Fitting a helical minibinder to an acid-fringed surface of CheY

A greasy patch bordered by acidic residues poses a double problem: a binder must cover the hydrocarbon without leaving nearby charges stripped of water and unpaired. The target here, the chemotaxis response regulator CheY from Oligoflexales, presented such a surface, formed mainly by a helix and a neighbouring loop.

Target sequence: MTEKKSLLIIDDEGDIAEILATLLEDEFECEYVVSGEEGLNKIQTNQYSAIITDLEMPDISGINIIKTVRENNDNIPIFISTGHDHAHPKVQTALSIGAQAALHKPFLDPDDLIATLKPHLG

Starting binder, 65 residues: SKALRKAAKDLYRRAMREMVNLDKEEIRRRSRRIYAEYENPALKEFLKLIIRFLLIEAEERKRRQ

Folding the sequences together gives this model.
């Protein structure tokens, strides 16, 4: 059996990050961190197949996570986790600067999370 | 285990179906009944996480109103 694809989850709400990791562990090897700064440090020092980042964190926004990763010529798939609907300007901005898709809280069906993630992870 | 992961996802689906749109007081009341239905410690701990998430979401909805 091949190794599971690795995901980094960045969300300042640790309970949400842990739920996401639990729901996704059948398909992915998940690690989560609870700040944007910790997220960027992990991205610099580790290899992940994808990133899930919350949009609104007190230290570093998800939009700034995307910008920083893309500025380093890194094409890693990035997904945003958000309570906003798809039409919200912050969601549209994130997609325009390089996010692959949005995962909309409260994540009503775990199978939808997997269906969104899998096509973009090689 | 595979069976435990399936049960955890089923518990999550049930919690979302039954409680995602409830206010905080109703979430606490309904979740106590649901909590009592499970004996497996891992499922009970996961339910506690789900409840905290639902309470956060209910507070976010109230704040946006």

All structures and binding outcomes described here were computational predictions, not measurements.

In the starting model, the binder's first helix laid Y12 between the target's helix and loop, while R5, K9 and R13 met target aspartates. Binder M16 and V20 rested against the target loop, and the third helix supplied F46, L49, R52, F53 and E57. Each variant was made from, and compared with, the best design so far, called the current lead. Below, target residues are always labelled as such, and all others belong to the binder.

The first variant combined Y12M, V20E and I56H, and predicted affinity fell sharply. Y12 had nestled among target I19, L23, F107 and P110, hydrogen bonding to the backbone of target P106 and F107. Methionine lacks both its ring and its hydroxyl. V20E put a charge where valine had touched nonpolar target P106 and L108, whereas I56 had only grazed target E13. No reliable binding arrangement emerged, so the blame could not be divided.

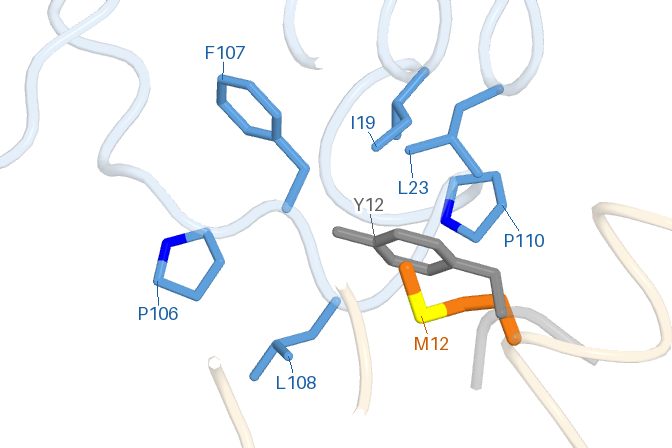
Y12M is shown near target I19, L23, P106 and F107, with the old side chain gray, the new one orange and target residues blue. The close-ups each come from a single predicted structure, whose polar contacts are dashed; the text goes by what most predictions agree on, which may be fewer bonds.

With Y12M, V20A and F53W, the design was predicted to bind far worse and could not be placed on the target with confidence. Besides losing the tyrosine, it offered a smaller side chain to the target loop and a larger one where F53 had met target I16, I19, P106 and F107. Both a gap and crowding were plausible.

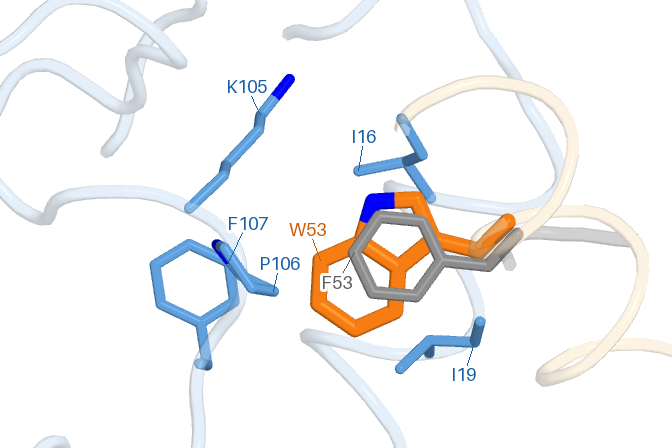
F53W is shown with target I16, I19, P106 and F107.

V20M, made alone, lowered predicted affinity. From the loop after the binder's first helix, methionine still reached target P106 and L108. However, Y12 lost its hydrogen bond to target P106, and F53 lost touch with target F107. The longer side chain may have nudged its neighbours out of position, even though it was just as compatible with a greasy surface.

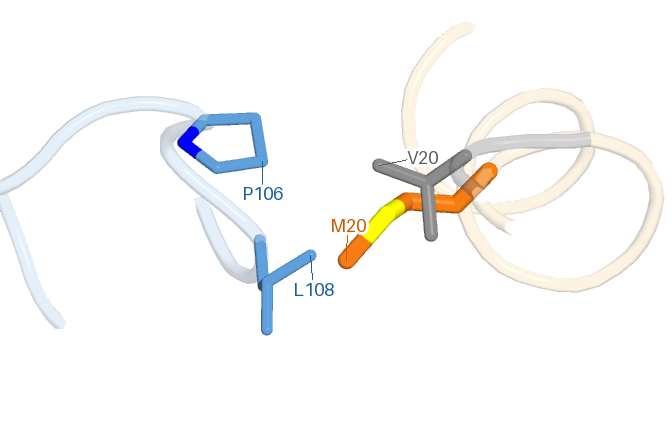
V20M is shown beside target P106 and L108.

Next came Y12F, R52I and E57Q, and the modelled interface deteriorated. Phenylalanine kept the tyrosine's nonpolar contacts and added target L108, but without a hydroxyl it made no hydrogen bonds to the loop backbone. I52 still touched target D15 but gave up the salt bridge, while Q57 stayed against target P106. The lost polar pairings probably outweighed the added packing.

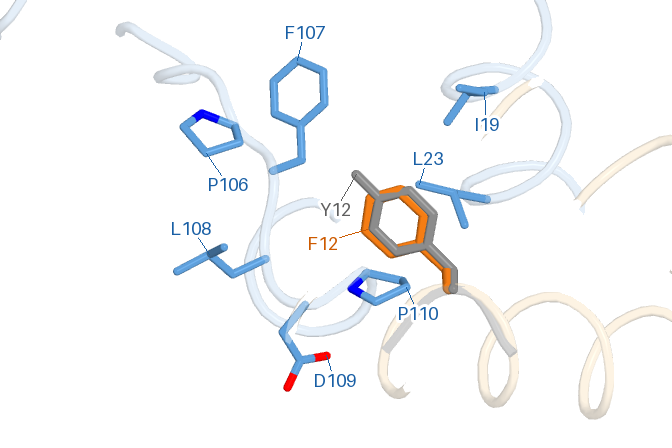
Y12F is shown among target I19, L23, F107, L108 and P110.

K9S, Y12F and E57D together were predicted to be very harmful. The backbone hydrogen bonds from position 12 vanished again, and the short, neutral serine could not reproduce the salt bridge from K9 to target D26. D57 remained on target P106. Removing neighbouring polar anchors may have loosened the first helix.

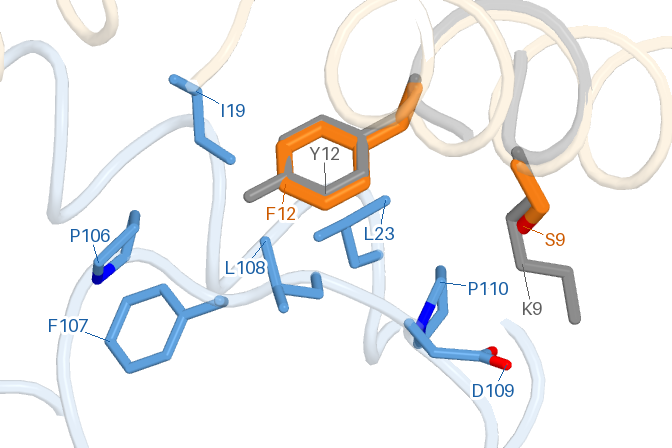
Y12F and K9S are shown with target I19, L23, F107 and P110.

A variant carrying Y12M, L49V and R52Q showed a steep fall in predicted affinity. In the current lead, L49 lay across target D15, E18 and I19, and R52 paired with target D15. Valine has less reach and glutamine no charge, which could have compounded the loss of the tyrosine, but the modelled complex was too uncertain to tell.

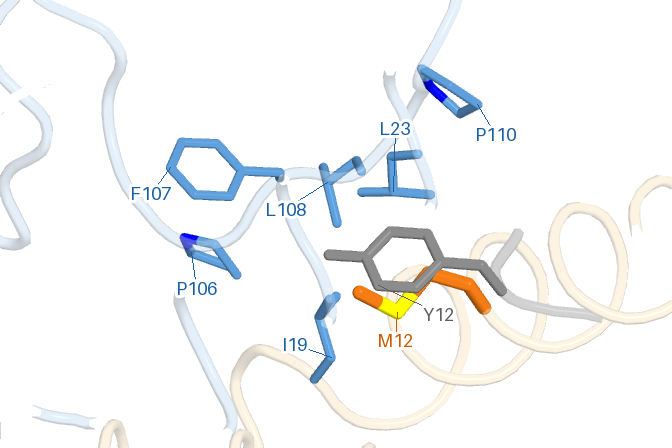
Y12M is shown against target I19, L23, P106 and F107.

The replacements R13Y, M16I and I56F gave a design predicted to bind worse. Y13 traded arginine's salt bridges with target D109 and D111 for hydrogen bonds, I16 stayed on target L108, and F56 gained contact with target E13. Meanwhile K9 switched from target D26 to target D111, and F53 left target F107. Weaker charge pairing along this acidic edge was one possible cause.

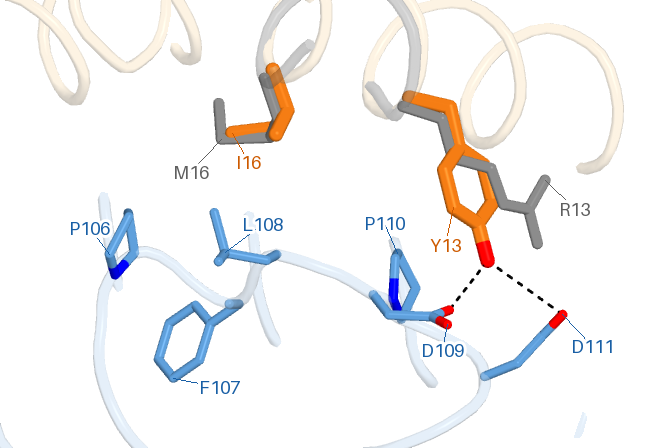
R13Y and M16I are shown near target L108, D109, P110 and D111.

When K9F, Y12K and L49K were introduced, the modelled interface deteriorated severely, leaving no dependable placement. Phenylalanine could not form the salt bridge with target D26, and lysine at position 12 would have brought a charge into a largely nonpolar hollow. Beside those changes, the effect of L49K could not be read.

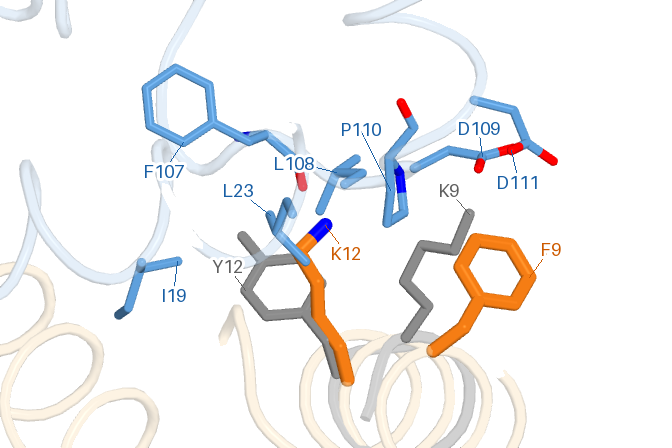
Y12K and K9F are shown laid onto the earlier design's pose, near target I19, L23, F107 and P110.

The single replacement F53I raised predicted affinity. On the third helix, phenylalanine had spanned target I16, I19, P106 and F107. Isoleucine let go of the loop and settled against the target helix at D15, I16 and I19. K9 gained contact with target P110, although Y12 lost its hydrogen bond to target P106. The contacts did not clearly explain the gain, but a smaller aliphatic side chain may have fitted more easily. This variant became the current lead.

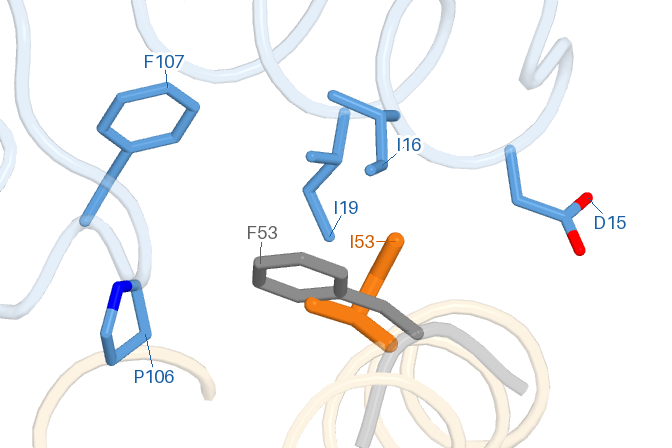
F53I is shown with target D15, I16, I19, P106 and F107.

On that background, L49K, I53L and E57M improved the modelled interface. K49 kept leucine's contacts and added salt bridges to target D15 and E18. Lysine suits such a boundary because its hydrocarbon stem can cover nonpolar surface while its tip meets acids. L53 touched target I16, I19 and P106, and M57 lay against target K105 and P106. Y12 regained its bond to target P106, though R13 lost its salt bridge to target D109, as did R52 to target D15. All three replacements entered the current lead, their separate contributions unknown.

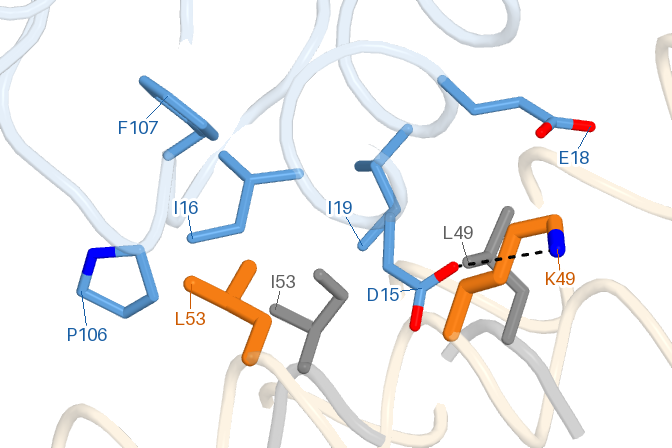
L49K and I53L are shown beside target D15, I16, E18, I19 and P106.

Y12D, R13K and F46M were then tried together, and predicted binding became far worse. No trustworthy complex was obtained. Aspartate would be costly to bury in place of the tyrosine ring, making it the likeliest culprit. The other replacements might also have disturbed the pairing of R13 with target D111 and the fit of F46 over target I19 and T22.

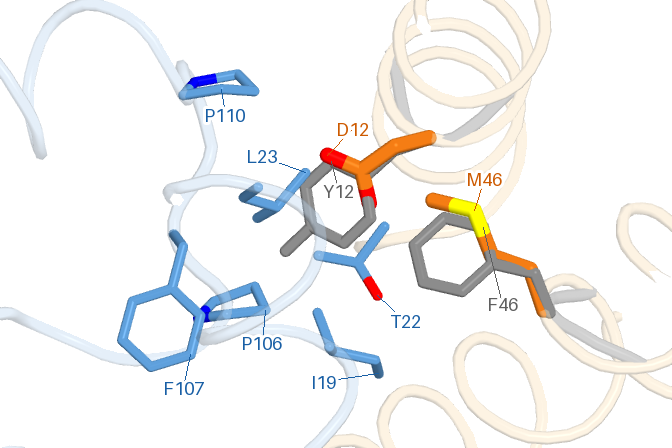
Y12D and F46M are shown superimposed on the earlier design's pose, with target I19, T22, L23 and F107.

The combination of K9W, Y12V and R13F caused a large drop in predicted affinity. It removed the positive charges facing target D26 and D111 and left position 12 with a short side chain unable to hydrogen bond. The binder's position was again unresolved, suggesting that hydrophobic bulk was no substitute for matched chemistry.

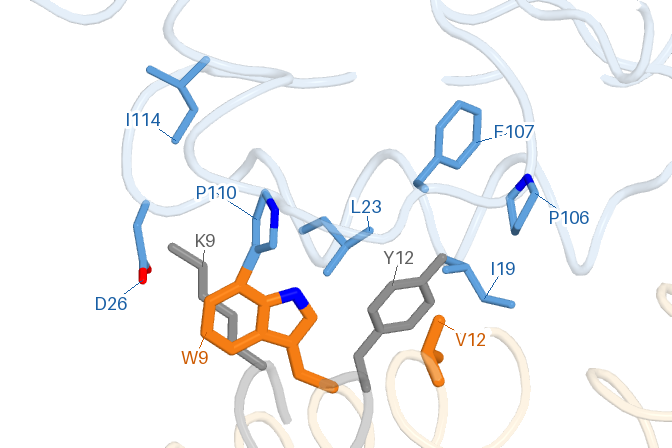
Y12V and K9W are shown near target I19, L23, D26 and P110.

By itself, M57R was predicted to be strongly harmful. Methionine had covered target K105 and P106, whereas arginine kept only the lysine, placing like charges together. K49 also lost its salt bridge to target D15, and R52 shifted from target E13 to target D15. Repulsion and the lost proline contact were plausible causes: even on an acidic target, a positive charge needs a suitable local partner.

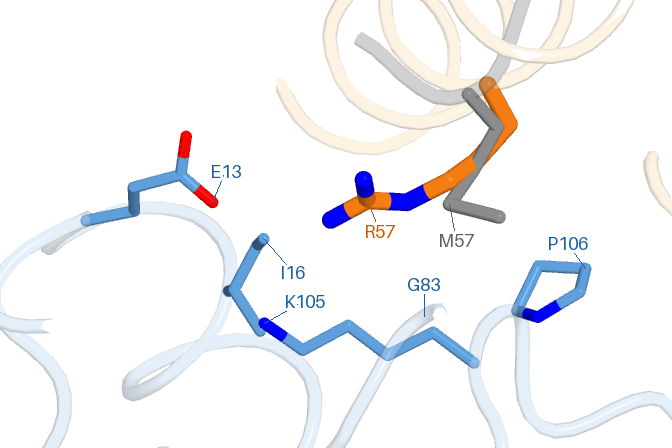
M57R is shown with target E13, G83, K105 and P106.

After R5H, R13N and K49M, the design was predicted to bind much worse. H5 made hydrogen bonds to target E25 and D26 in place of the salt bridge to the latter, and N13 no longer paired with target D111. M49 still lay across target D15, E18 and I19, but without ionic attraction. Every replacement gave up a positive charge facing an acid, which pointed to their collective importance.

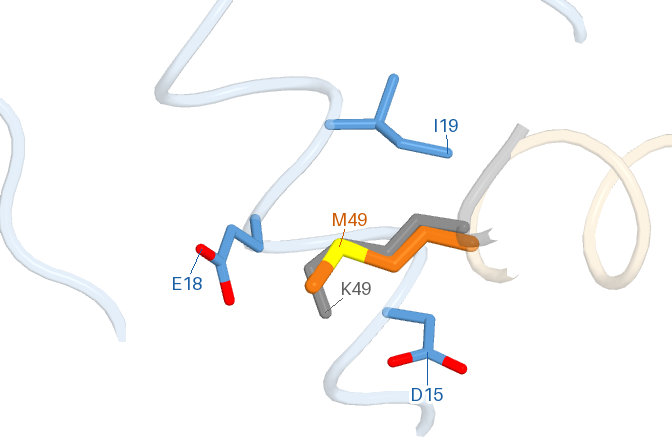
K49M is shown against target D15, E18 and I19.

A8L, K24E and I51E were predicted to be helpful as a group. On the first helix, alanine had scarcely reached target T22, and leucine now rested against it. M57 also gained contact with target G83. Positions 24 and 51, on the second and third helices, made no persistent target contact before or after. The added packing was the most visible explanation, although the glutamates could have acted indirectly. All three were carried into the current lead.

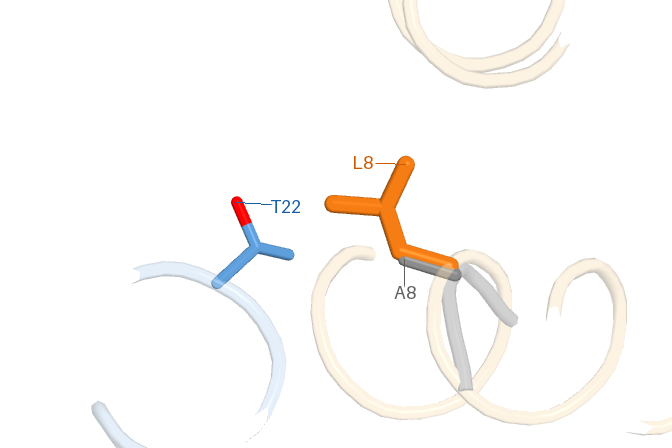
A8L is shown beside target T22.

Y12L, with no accompanying change, made predicted affinity fall steeply. Of the tyrosine's partners, leucine retained only target L23, losing target I19, F107 and P110 along with the backbone hydrogen bonds. V20 also parted from target L108, and M57 from target G83. This variant isolated position 12 and suggested that it needed tyrosine's reach, ring or hydroxyl, beyond mere hydrophobicity.

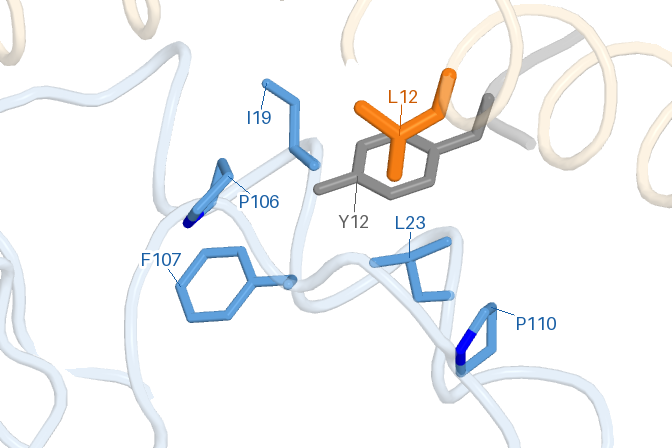
Y12L is shown among target I19, L23, P106, F107 and P110.

With R13K, M16W and R64Y, the modelled interface deteriorated greatly. K13 touched target D109 and P110 but, despite its charge, lacked the salt bridge to target D111. Near the binder's end, Y64 lost arginine's hydrogen bond to target H84. W16 stayed on target P106 and L108, yet its bulk may have displaced neighbours: Y12 lost its bond to target P106 and its contact with target P110, and V20 left target L108.

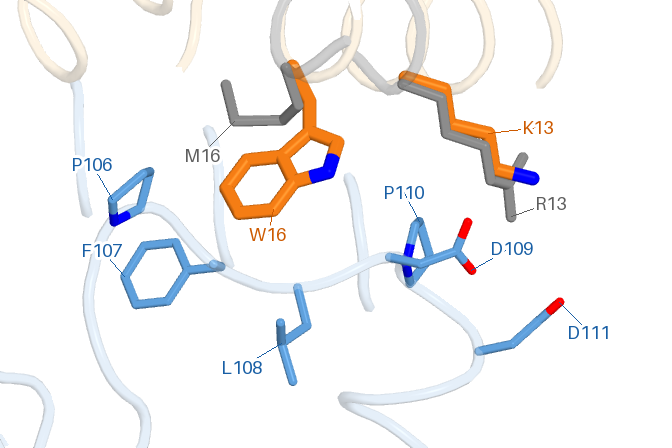
M16W and R13K are shown near target P106, L108, D109, P110 and D111.

The best design overall carried A8L, K24E, L49K, I51E, F53L and E57M. It was predicted to bind far better than the starting design, with a confidently modelled interface.

Final sequence: SKALRKALKDLYRRAMREMVNLDEEEIRRRSRRIYAEYENPALKEFLKKIERLLLIMAEERKRRQ

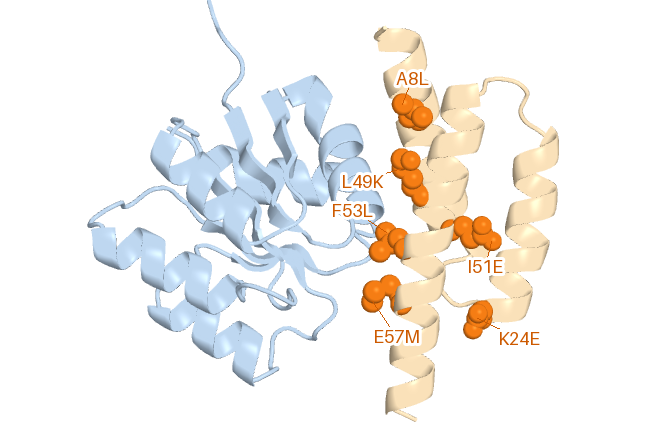
The final complex is shown with the target pale blue, the binder pale orange and side chains that differ from the start as orange spheres.

The predictions favored a binder anchored by tyrosine at position 12, its ring among target I19, L23, F107 and P110 and its hydroxyl within reach of the loop backbone. Every variant that replaced it fared worse, although only leucine was tested alone. Around it, they favored moderately sized nonpolar side chains: leucine at 8, methionine at 16 and 57, valine at 20, and isoleucine or leucine rather than an aromatic ring at 53. F46 remained over target I19 and T22.

At the rim, the favored design matched target acids with positive charges: R5 and K9 with target D26, R13 with target D111, K49 with target D15 and E18, and R52 with target E13. R64 added a hydrogen bond to target H84. Most of these preferences came from grouped replacements, so they were less certain individually. The predictions argued against neutralizing those charges, burying a charge at position 12, enlarging positions 16 or 20 against the target loop, and placing arginine at 57 beside target K105.